The target is PqqA binding protein from Gammaproteobacteria.

Target sequence: MIENHHIINIAPLHRFQWEEAQQCFVILYPEGMVQLNPTAGEILRRCDGQRCVTDIVRDLQNTFPEGGNAIAADVSDFLEAAQEHGWISIK

Starting antibody Fv: VH: EVQLQQSGAELVRPGALVKLSCKASGFTFTIYSTHWVKQRPEQGLEWIGWIRLRPSTLIYDPRFRGKASITADTSSNTAYLQLSSLTSEDAAVYYCATLIIYGETLDYYWGQGTTLTVSA VL: DIQMTQSPSSLFASLGGKVTITCKASQDIHDLLAWFQHKPGKGPRLLIHYADELAPGIPSRFSGSGSGRDYSFSISNLEPEDIATYYCLQALNAHTFGGGTKLEIK

Folding the sequences together gives this model.
């Protein structure tokens, strides 16, 4: 379970980057490439091994004020899925 | 310990169908991929395709579409490679493999190979 | 489909020497390129992934470089156990091996 105080990083052997040809963020891993929707990309670009979940949510609320209170739930749901896929690790 | 145990050698006739198996142990079968590779003496290696169950992924090399069918059974932790309409070009050694990532390291684990002979 | 053109198809080299093998992809593969060593009767051995990162336990005399469509692999200080066939593999889409390079050492 990912909790608000957990510091989130991109998992080892995974690379997060912008892909100009696809006009989206991607995760590269040894067996391929995953294209990310815009919400996933914005969350993952903040998974820097320094921000905890609370910091990620706060940064997103500041950057996308139209998201309001829904951002926290969206971040929580996404991070649980990302951990299940092995894209992120808890520091 | 990570192991991939492949089914035994097969001798089949042209035009037949064969189903090869790869039984996994020592790792979580559903979250790691199973790859199939064809090796012919002097012709080299060909990657046939791979399957992962969570998240669901099934990818074939286009040269094997219509020839190969990859499936998996979570109840037995076994992946399968089915080859149809066999010809002499299908005679090869077939390997299964998985890529395991642990911490900051990774390695491929290979089955022992299954020899397929196609006889007239 | 991504084609991989590997050259040369065979090499003869001396112990202690250096060889270089190249692979060219038909499109940008974003460094998703691996190098494998294959000896008869065994499964392929991963040497390099992400174009230039050594796999665990692989000696530093193996190296890789390149980006985009153009990639190189080198073995320095050749040893007798390096006699093998070497393959590149693109891992961006449905994986594709290069044609292989058979290395002989005298």
């Amino acid at each position: 379970m990912i909790e608000n105080h957990h510091i989130i990083n991109i998992a080892p052997l995974h690379r997060f980057q912008w892909e100009e040809a696809q006009q989206c963020f991607v995760i590269l891993y040894p067996e391929g490439m995953v294209q990310l929707n815009p919400t996933a990309g914005e969350i993952l670009r903040r998974c820097d091994g320094q921000r905890c979940v609370t910091d990620i949510v706060r940064d997103l609320q500041n950057t996308f004020p139209e998201g309001g209170n829904a951002i926290a739930a969206d971040v929580s749901d996404f991070l649980e899925a990302a951990q299940e896929h092995g894209w992120i690790s808890i520091k | 310990e990570v192991q991939l145990q492949q089914s035994g050698a097969e001798l089949v006739r042209p035009g037949a169908l064969v189903k090869l198996s790869c039984k996994a142990s020592g790792f979580t079968f559903t979250i790691y991929s199973t790859h199939w590779v064809k090796q012919r003496p002097e012709q080299g290696l060909e990657w046939i395709g791979w399957i992962r169950l969570r998240p669901s992924t099934l990818i074939y090399d286009p040269r094997f579409r219509g020839k190969a069918s990859i499936t998996a059974d979570t109840s037995s932790n076994t992946a399968y490679l089915q080859l149809s309409s066999l010809t002499s070009e299908d005679a090869a050694v077939y390997y299964c493999a998985t890529l395991i990532i642990y911490g900051e390291t990774l390695d491929y684990y290979w089955g022992q190979g299954t020899t397929l002979t196609v006889s007239a | 489909d991504i084609q991989m053109t590997q050259s040369p198809s065979s090499l003869f080299a001396s112990l202690g020497g250096k060889v270089t093998i190249t692979c060219k992809a038909s499109q940008d593969i974003h460094d998703l390129l691996a190098w494998f060593q294959h000896k008869p009767g065994k499964g392929p051995r991963l040497l390099i992934h992400y174009a230039d990162e050594l796999a665990p336990g692989i000696p530093s005399r193996f190296s890789g470089s390149g980006s985009g469509r153009d990639y190189s692999f080198s073995i320095s200080n050749l040893e007798p156990e390096d006699i093998a066939t070497y393959y590149c593999l693109q891992a961006l889409n449905a994986h594709t091996f290069g044609g292989g390079t058979k290395l002989e050492i005298k």

Nothing here is measured: every structure and outcome is a computed prediction.

The first step is LC Tyr50 to Leu (LC is the light chain, HC the heavy, each numbered sequentially). With it in place, the antibody is predicted to bind worse. In CDR-L2, the tyrosine hydrogen bonds to the backbone of target Leu13, Leu28 and Tyr29 and lies against Arg15, Tyr29 and Pro30. Leucine has neither ring nor hydroxyl, which may be why no reliable pose emerges. Tyrosine stays.

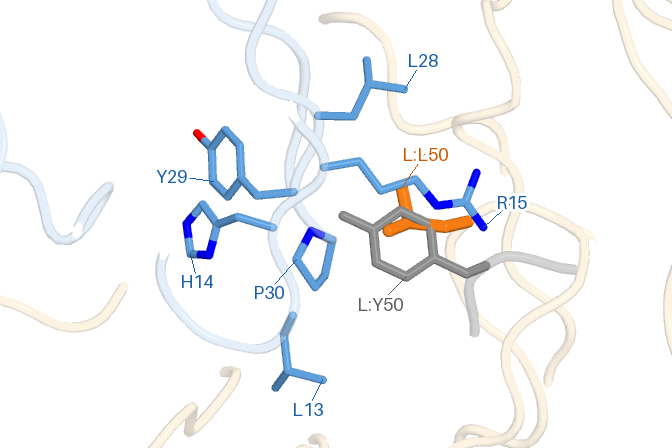
LC Tyr50 to Leu, old side chain gray and new orange, with target residues including Leu13, Arg15 and Tyr29 in blue. Throughout, dashed lines are the polar contacts of just the one model drawn; some don't hold up in repeat predictions, and the text doesn't count them.

Here's what LC Leu32 to Phe does: it sharply lowers predicted affinity. This CDR-L1 leucine rests on target Gly32, and the variant cannot be placed with confidence. Packing against glycine means packing against backbone, so there is probably little room for a ring. Leucine is kept.

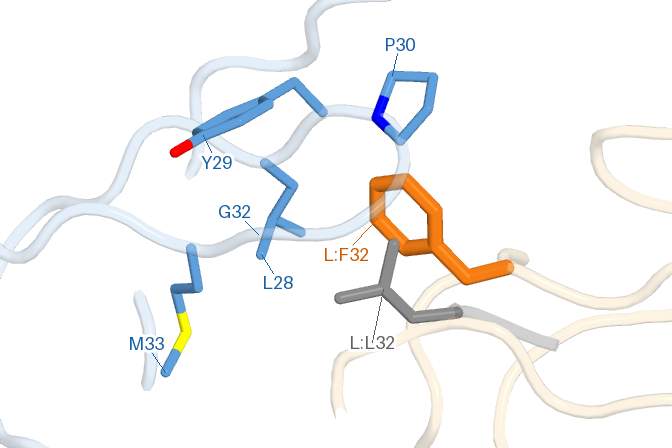
LC Leu32 to Phe, beside target Pro30, Gly32 and Met33.

In the LC Tyr50 to Ile variant, the modelled interaction is greatly weakened. No dependable pose replaces the tyrosine's network of contacts. Like leucine, isoleucine offers only aliphatic bulk, which apparently is not enough here, so the baseline is unchanged.

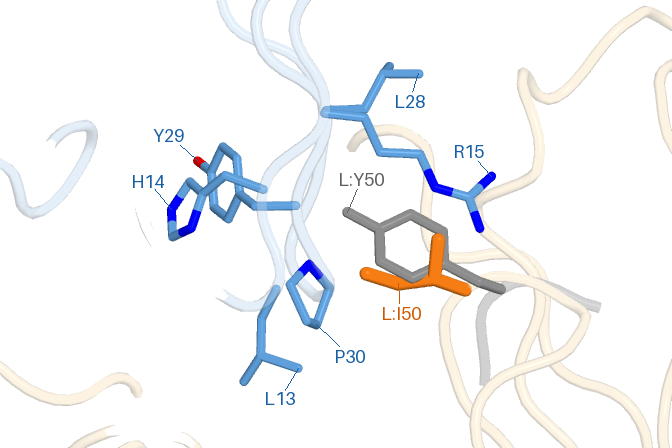
LC Tyr50 to Ile, among target Leu13, Arg15, Leu28 and Tyr29.

With HC Trp50 to Asp, the predicted hold on the target is about the same. The CDR-H2 tryptophan only grazes target Tyr29 and Glu31, and aspartate makes no lasting contact. Target Glu31 loses hydrogen bonds from HC Ser33 and LC His95 and packing from HC His35, while gaining packing from LC Ala91. The contacts don't explain why this costs so little. The substitution is not carried forward.

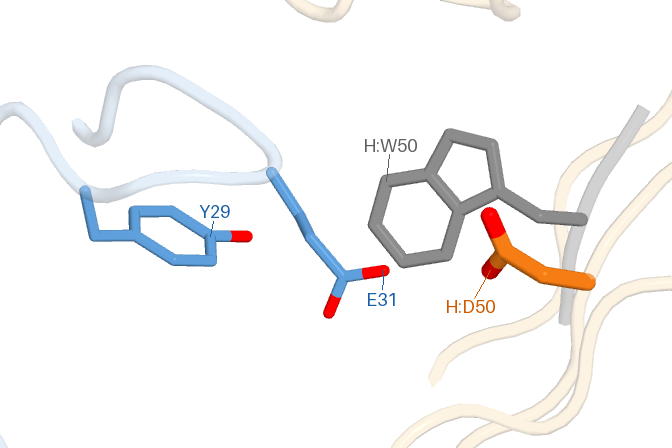
HC Trp50 to Asp, near target Tyr29 and Glu31.

Upon changing HC Ser33 to Asp, the complex is expected to form far less readily. This CDR-H1 serine hydrogen bonds to target Glu31, whereas the variant has no trustworthy pose. Repulsion between neighbouring carboxylates is the likely cause, and serine remains.

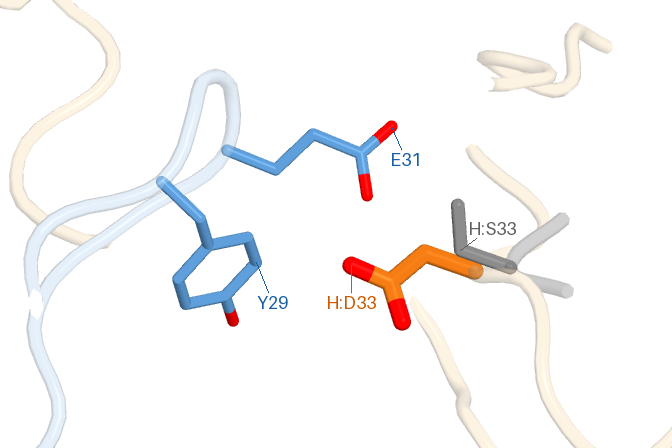
HC Ser33 to Asp, with target Tyr29 and Glu31.

Under the HC Ser56 to Asp substitution, the computed interaction is essentially unaffected. Neither residue at this CDR-H2 position keeps contact with the target, so the charge is presumably too remote to matter. The baseline stands.

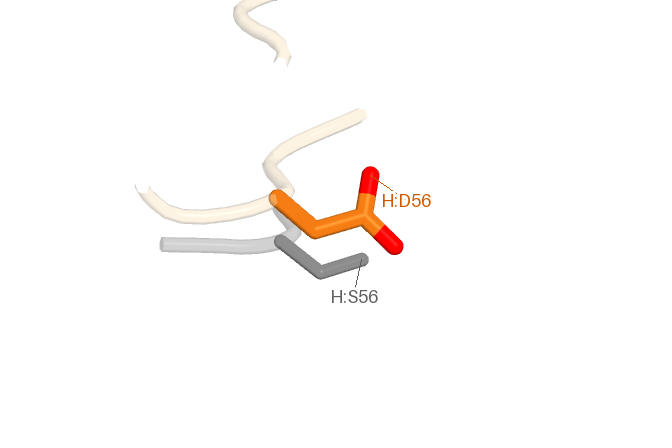
HC Ser56 to Asp, with no target residue close enough to draw.

With HC His35 to Arg in place, predicted binding is much worse. The CDR-H1 histidine both hydrogen bonds to target Glu31 and presses against it, while arginine leaves the pose uncertain. A positive charge looks attractive beside glutamate, but this long side chain may simply not fit. Histidine is retained.

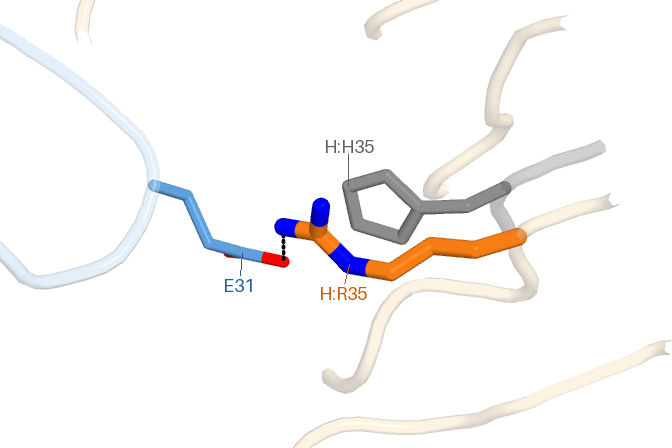
HC His35 to Arg, next to target Glu31.

Here's what HC Leu99 to Arg does: it lowers modelled affinity. Leucine, in CDR-H3, sits against target Glu31, and the variant yields no convincing pose. Again, close fit seems to count for more than opposite charge, and the substitution is dropped.

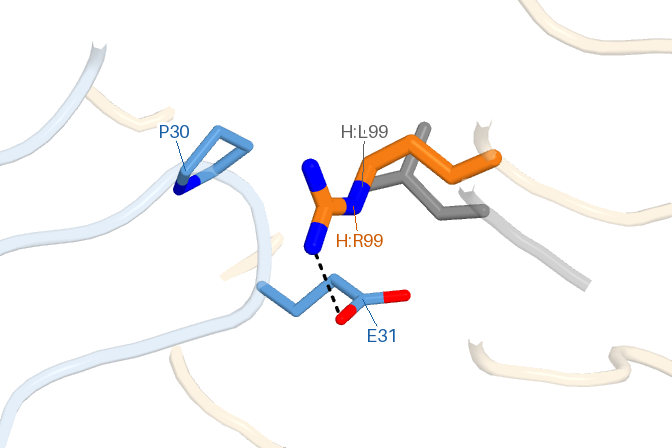
HC Leu99 to Arg, beside target Pro30 and Glu31.

In the HC Ser33 to Val variant, the predicted interaction is weakened. Valine touches target Glu31 but cannot supply serine's hydrogen bond. HC His35 stops packing on that glutamate, and LC His95 trades its bond to the glutamate's backbone for packing. New contacts from LC His30 to target Met33 and LC Asn93 to target Glu31 apparently don't compensate. Serine stays.

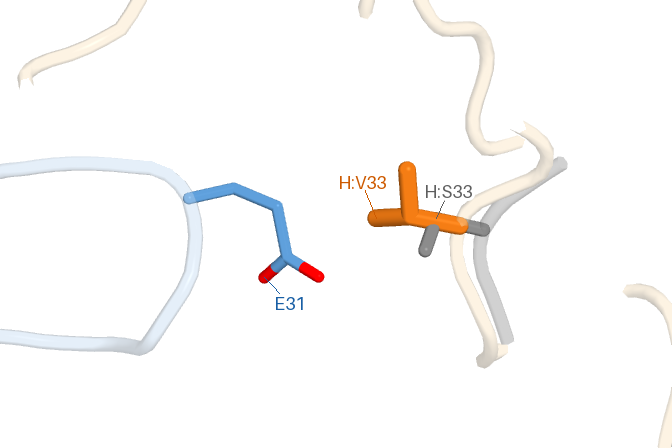
HC Ser33 to Val at target Glu31, with the old binder laid onto the new pose.

With HC Leu106 to Ala, the modelled hold on the target tightens. The CDR-H3 leucine lies against target Leu13 and Pro30, while alanine only brushes Leu13. However, LC His49 in the framework now packs against target Leu13, and LC Asn93 hydrogen bonds to the backbone of target Glu31 and Met33, although LC His95 loses its backbone bond. Less bulk may let the light chain settle closer. This becomes the baseline.

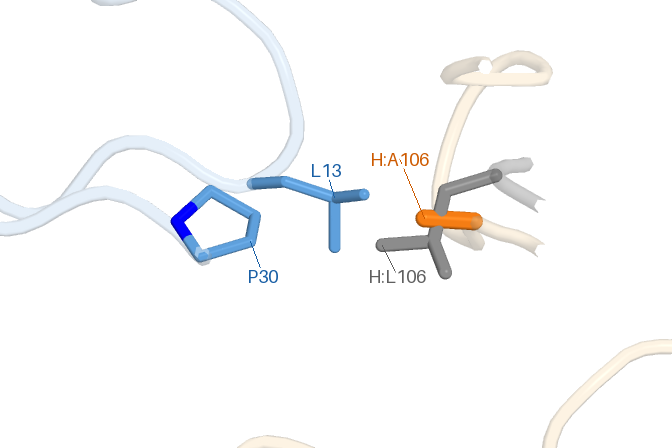
HC Leu106 to Ala, with target Leu13 and Pro30.

Upon changing HC Ser33 to Met, the complex is predicted to form about as readily. The hydrogen bond to target Glu31 gives way to packing on Tyr29 and Glu31. HC Tyr108 now bonds to that glutamate and LC Leu32 reaches target Pro30, while HC His35, Trp50 and Arg54 lose some packing. The replacement bond may explain why methionine is tolerated where valine is not, though their baselines differ. Serine is kept.

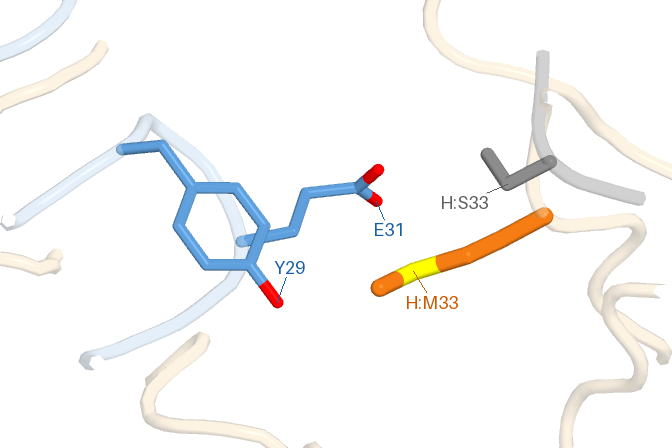
HC Ser33 to Met, near target Tyr29 and Glu31.

Under the LC Glu53 to Asp substitution, the interaction is expected to be largely unaffected. Both acids form a salt bridge from CDR-L2 to target Arg15, whose flexibility probably accommodates the shorter partner. The baseline keeps glutamate.

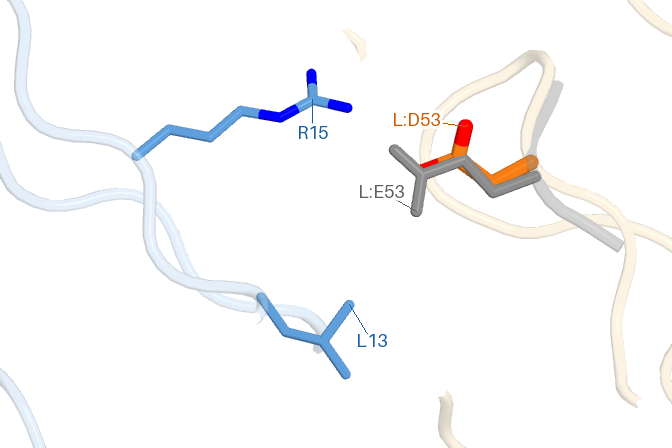
LC Glu53 to Asp, beside target Leu13 and Arg15.

With LC Leu32 to Phe in place, now alongside HC Ala106, the antibody is predicted to bind far worse. Leucine's contact with target Gly32 again gives way to an unreliable pose, suggesting that trimming CDR-H3 makes no room here. Leucine remains.

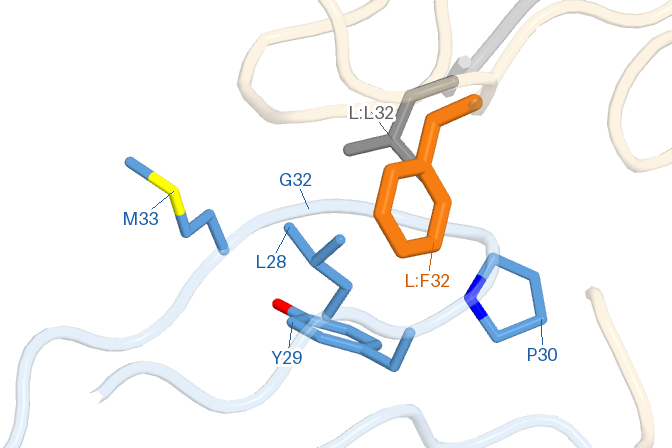
LC Leu32 to Phe near target Gly32 and Met33, with the variant laid onto the earlier pose.

Here's what LC Tyr50 to Thr does: it cuts computed affinity steeply. In this baseline, tyrosine also packs against target Leu13, on top of its earlier contacts. Threonine gives no credible pose and is dropped. It has a hydroxyl, but probably lacks the reach to deliver it to the target backbone.

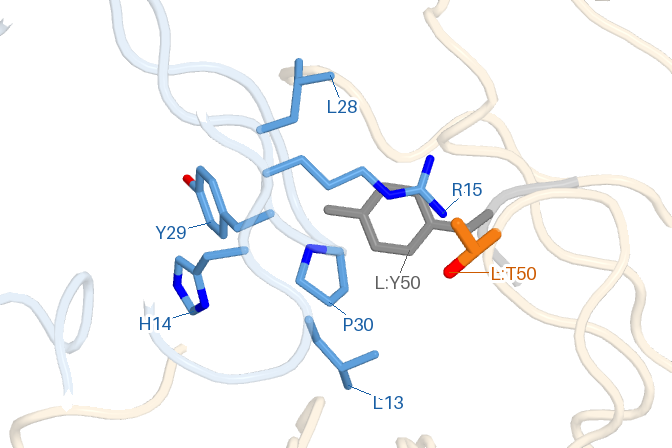
LC Tyr50 to Thr among target Leu13, Arg15 and Tyr29, with the variant laid onto the earlier pose.

In the HC Pro55 to Gly variant, the modelled interaction is strengthened. Proline in CDR-H2 leans on target His85, which glycine hardly reaches, and the salt bridge from HC Arg54 to target Glu84 disappears too. These losses don't explain the gain, though a more flexible loop might sit with less strain. Glycine joins the baseline.

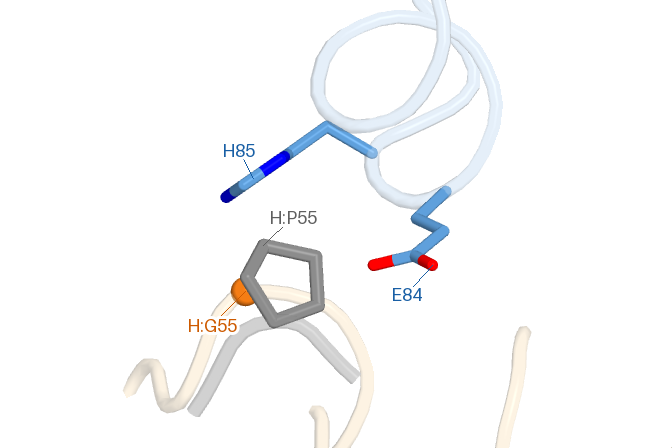
HC Pro55 to Gly, with target Glu84 and His85.

With LC His30 to Ala, the predicted hold is roughly unchanged. The CDR-L1 histidine hydrogen bonds to target Glu19 and packs against Glu19, Leu28 and Met33, all of which alanine merely skims. A close approach of like charges between LC Asp28 and target Glu19 also goes, perhaps offsetting the loss. Histidine stays.

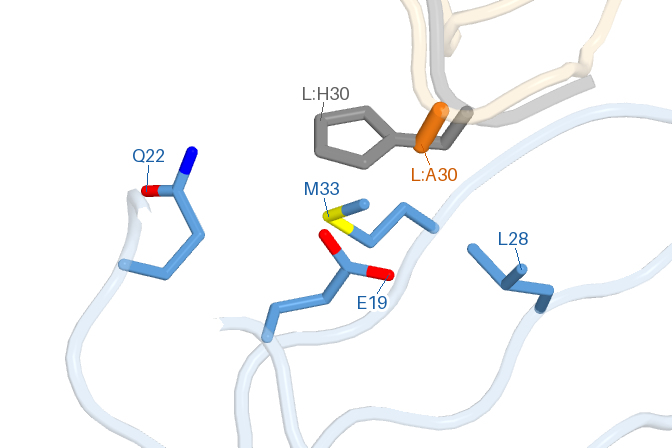
LC His30 to Ala, near target Glu19, Leu28 and Met33.

Upon changing HC Thr57 to Ile, the complex is expected to form more readily. Threonine has no persistent target contact, whereas isoleucine lightly touches target Tyr29, and HC Arg52 gains a hydrogen bond to the backbone of target His85. The benefit may therefore be indirect, through the positioning of CDR-H2. The substitution is carried forward.

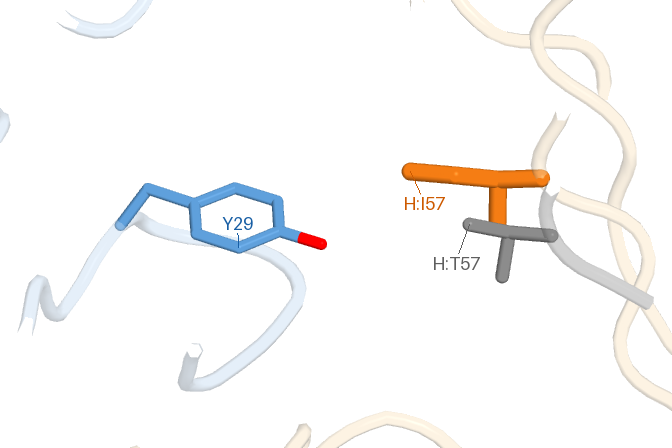
HC Thr57 to Ile, beside target Tyr29.

The best design combines HC Leu106 to Ala, HC Pro55 to Gly and HC Thr57 to Ile. It is predicted to bind far better than the starting antibody, with a confidently modelled interface.

Final sequence: VH: EVQLQQSGAELVRPGALVKLSCKASGFTFTIYSTHWVKQRPEQGLEWIGWIRLRGSILIYDPRFRGKASITADTSSNTAYLQLSSLTSEDAAVYYCATLIIYGETADYYWGQGTTLTVSA VL: DIQMTQSPSSLFASLGGKVTITCKASQDIHDLLAWFQHKPGKGPRLLIHYADELAPGIPSRFSGSGSGRDYSFSISNLEPEDIATYYCLQALNAHTFGGGTKLEIK

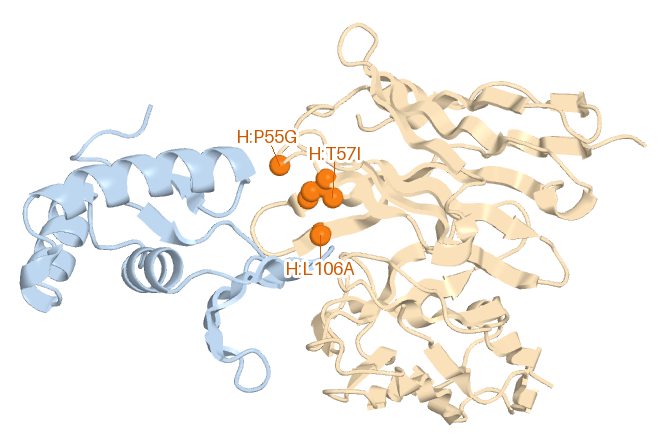
The whole final complex, target pale blue and binder pale orange, with side chains that differ from the start as orange spheres.

Overall, the predictions favor a close fit around the target stretch from Leu28 to Met33. On the light chain, that means tyrosine at LC 50, with its ring and far-reaching hydroxyl, and leucine at LC 32 against target Gly32. Either acid at LC 53 serves target Arg15, while LC His30 appears dispensable. Around target Glu31, they favor HC His35, HC Leu99 and a small hydrogen bond donor at HC 33, where methionine is also tolerated.

The predicted gains come from a small residue at HC 106, glycine at HC 55 and isoleucine at HC 57, even though each makes little direct contact. Avoid aliphatic or short replacements for LC Tyr50, a bulky ring at LC 32, aspartate or valine at HC 33, and arginine at HC 35 or HC 99, however inviting the target's glutamate looks.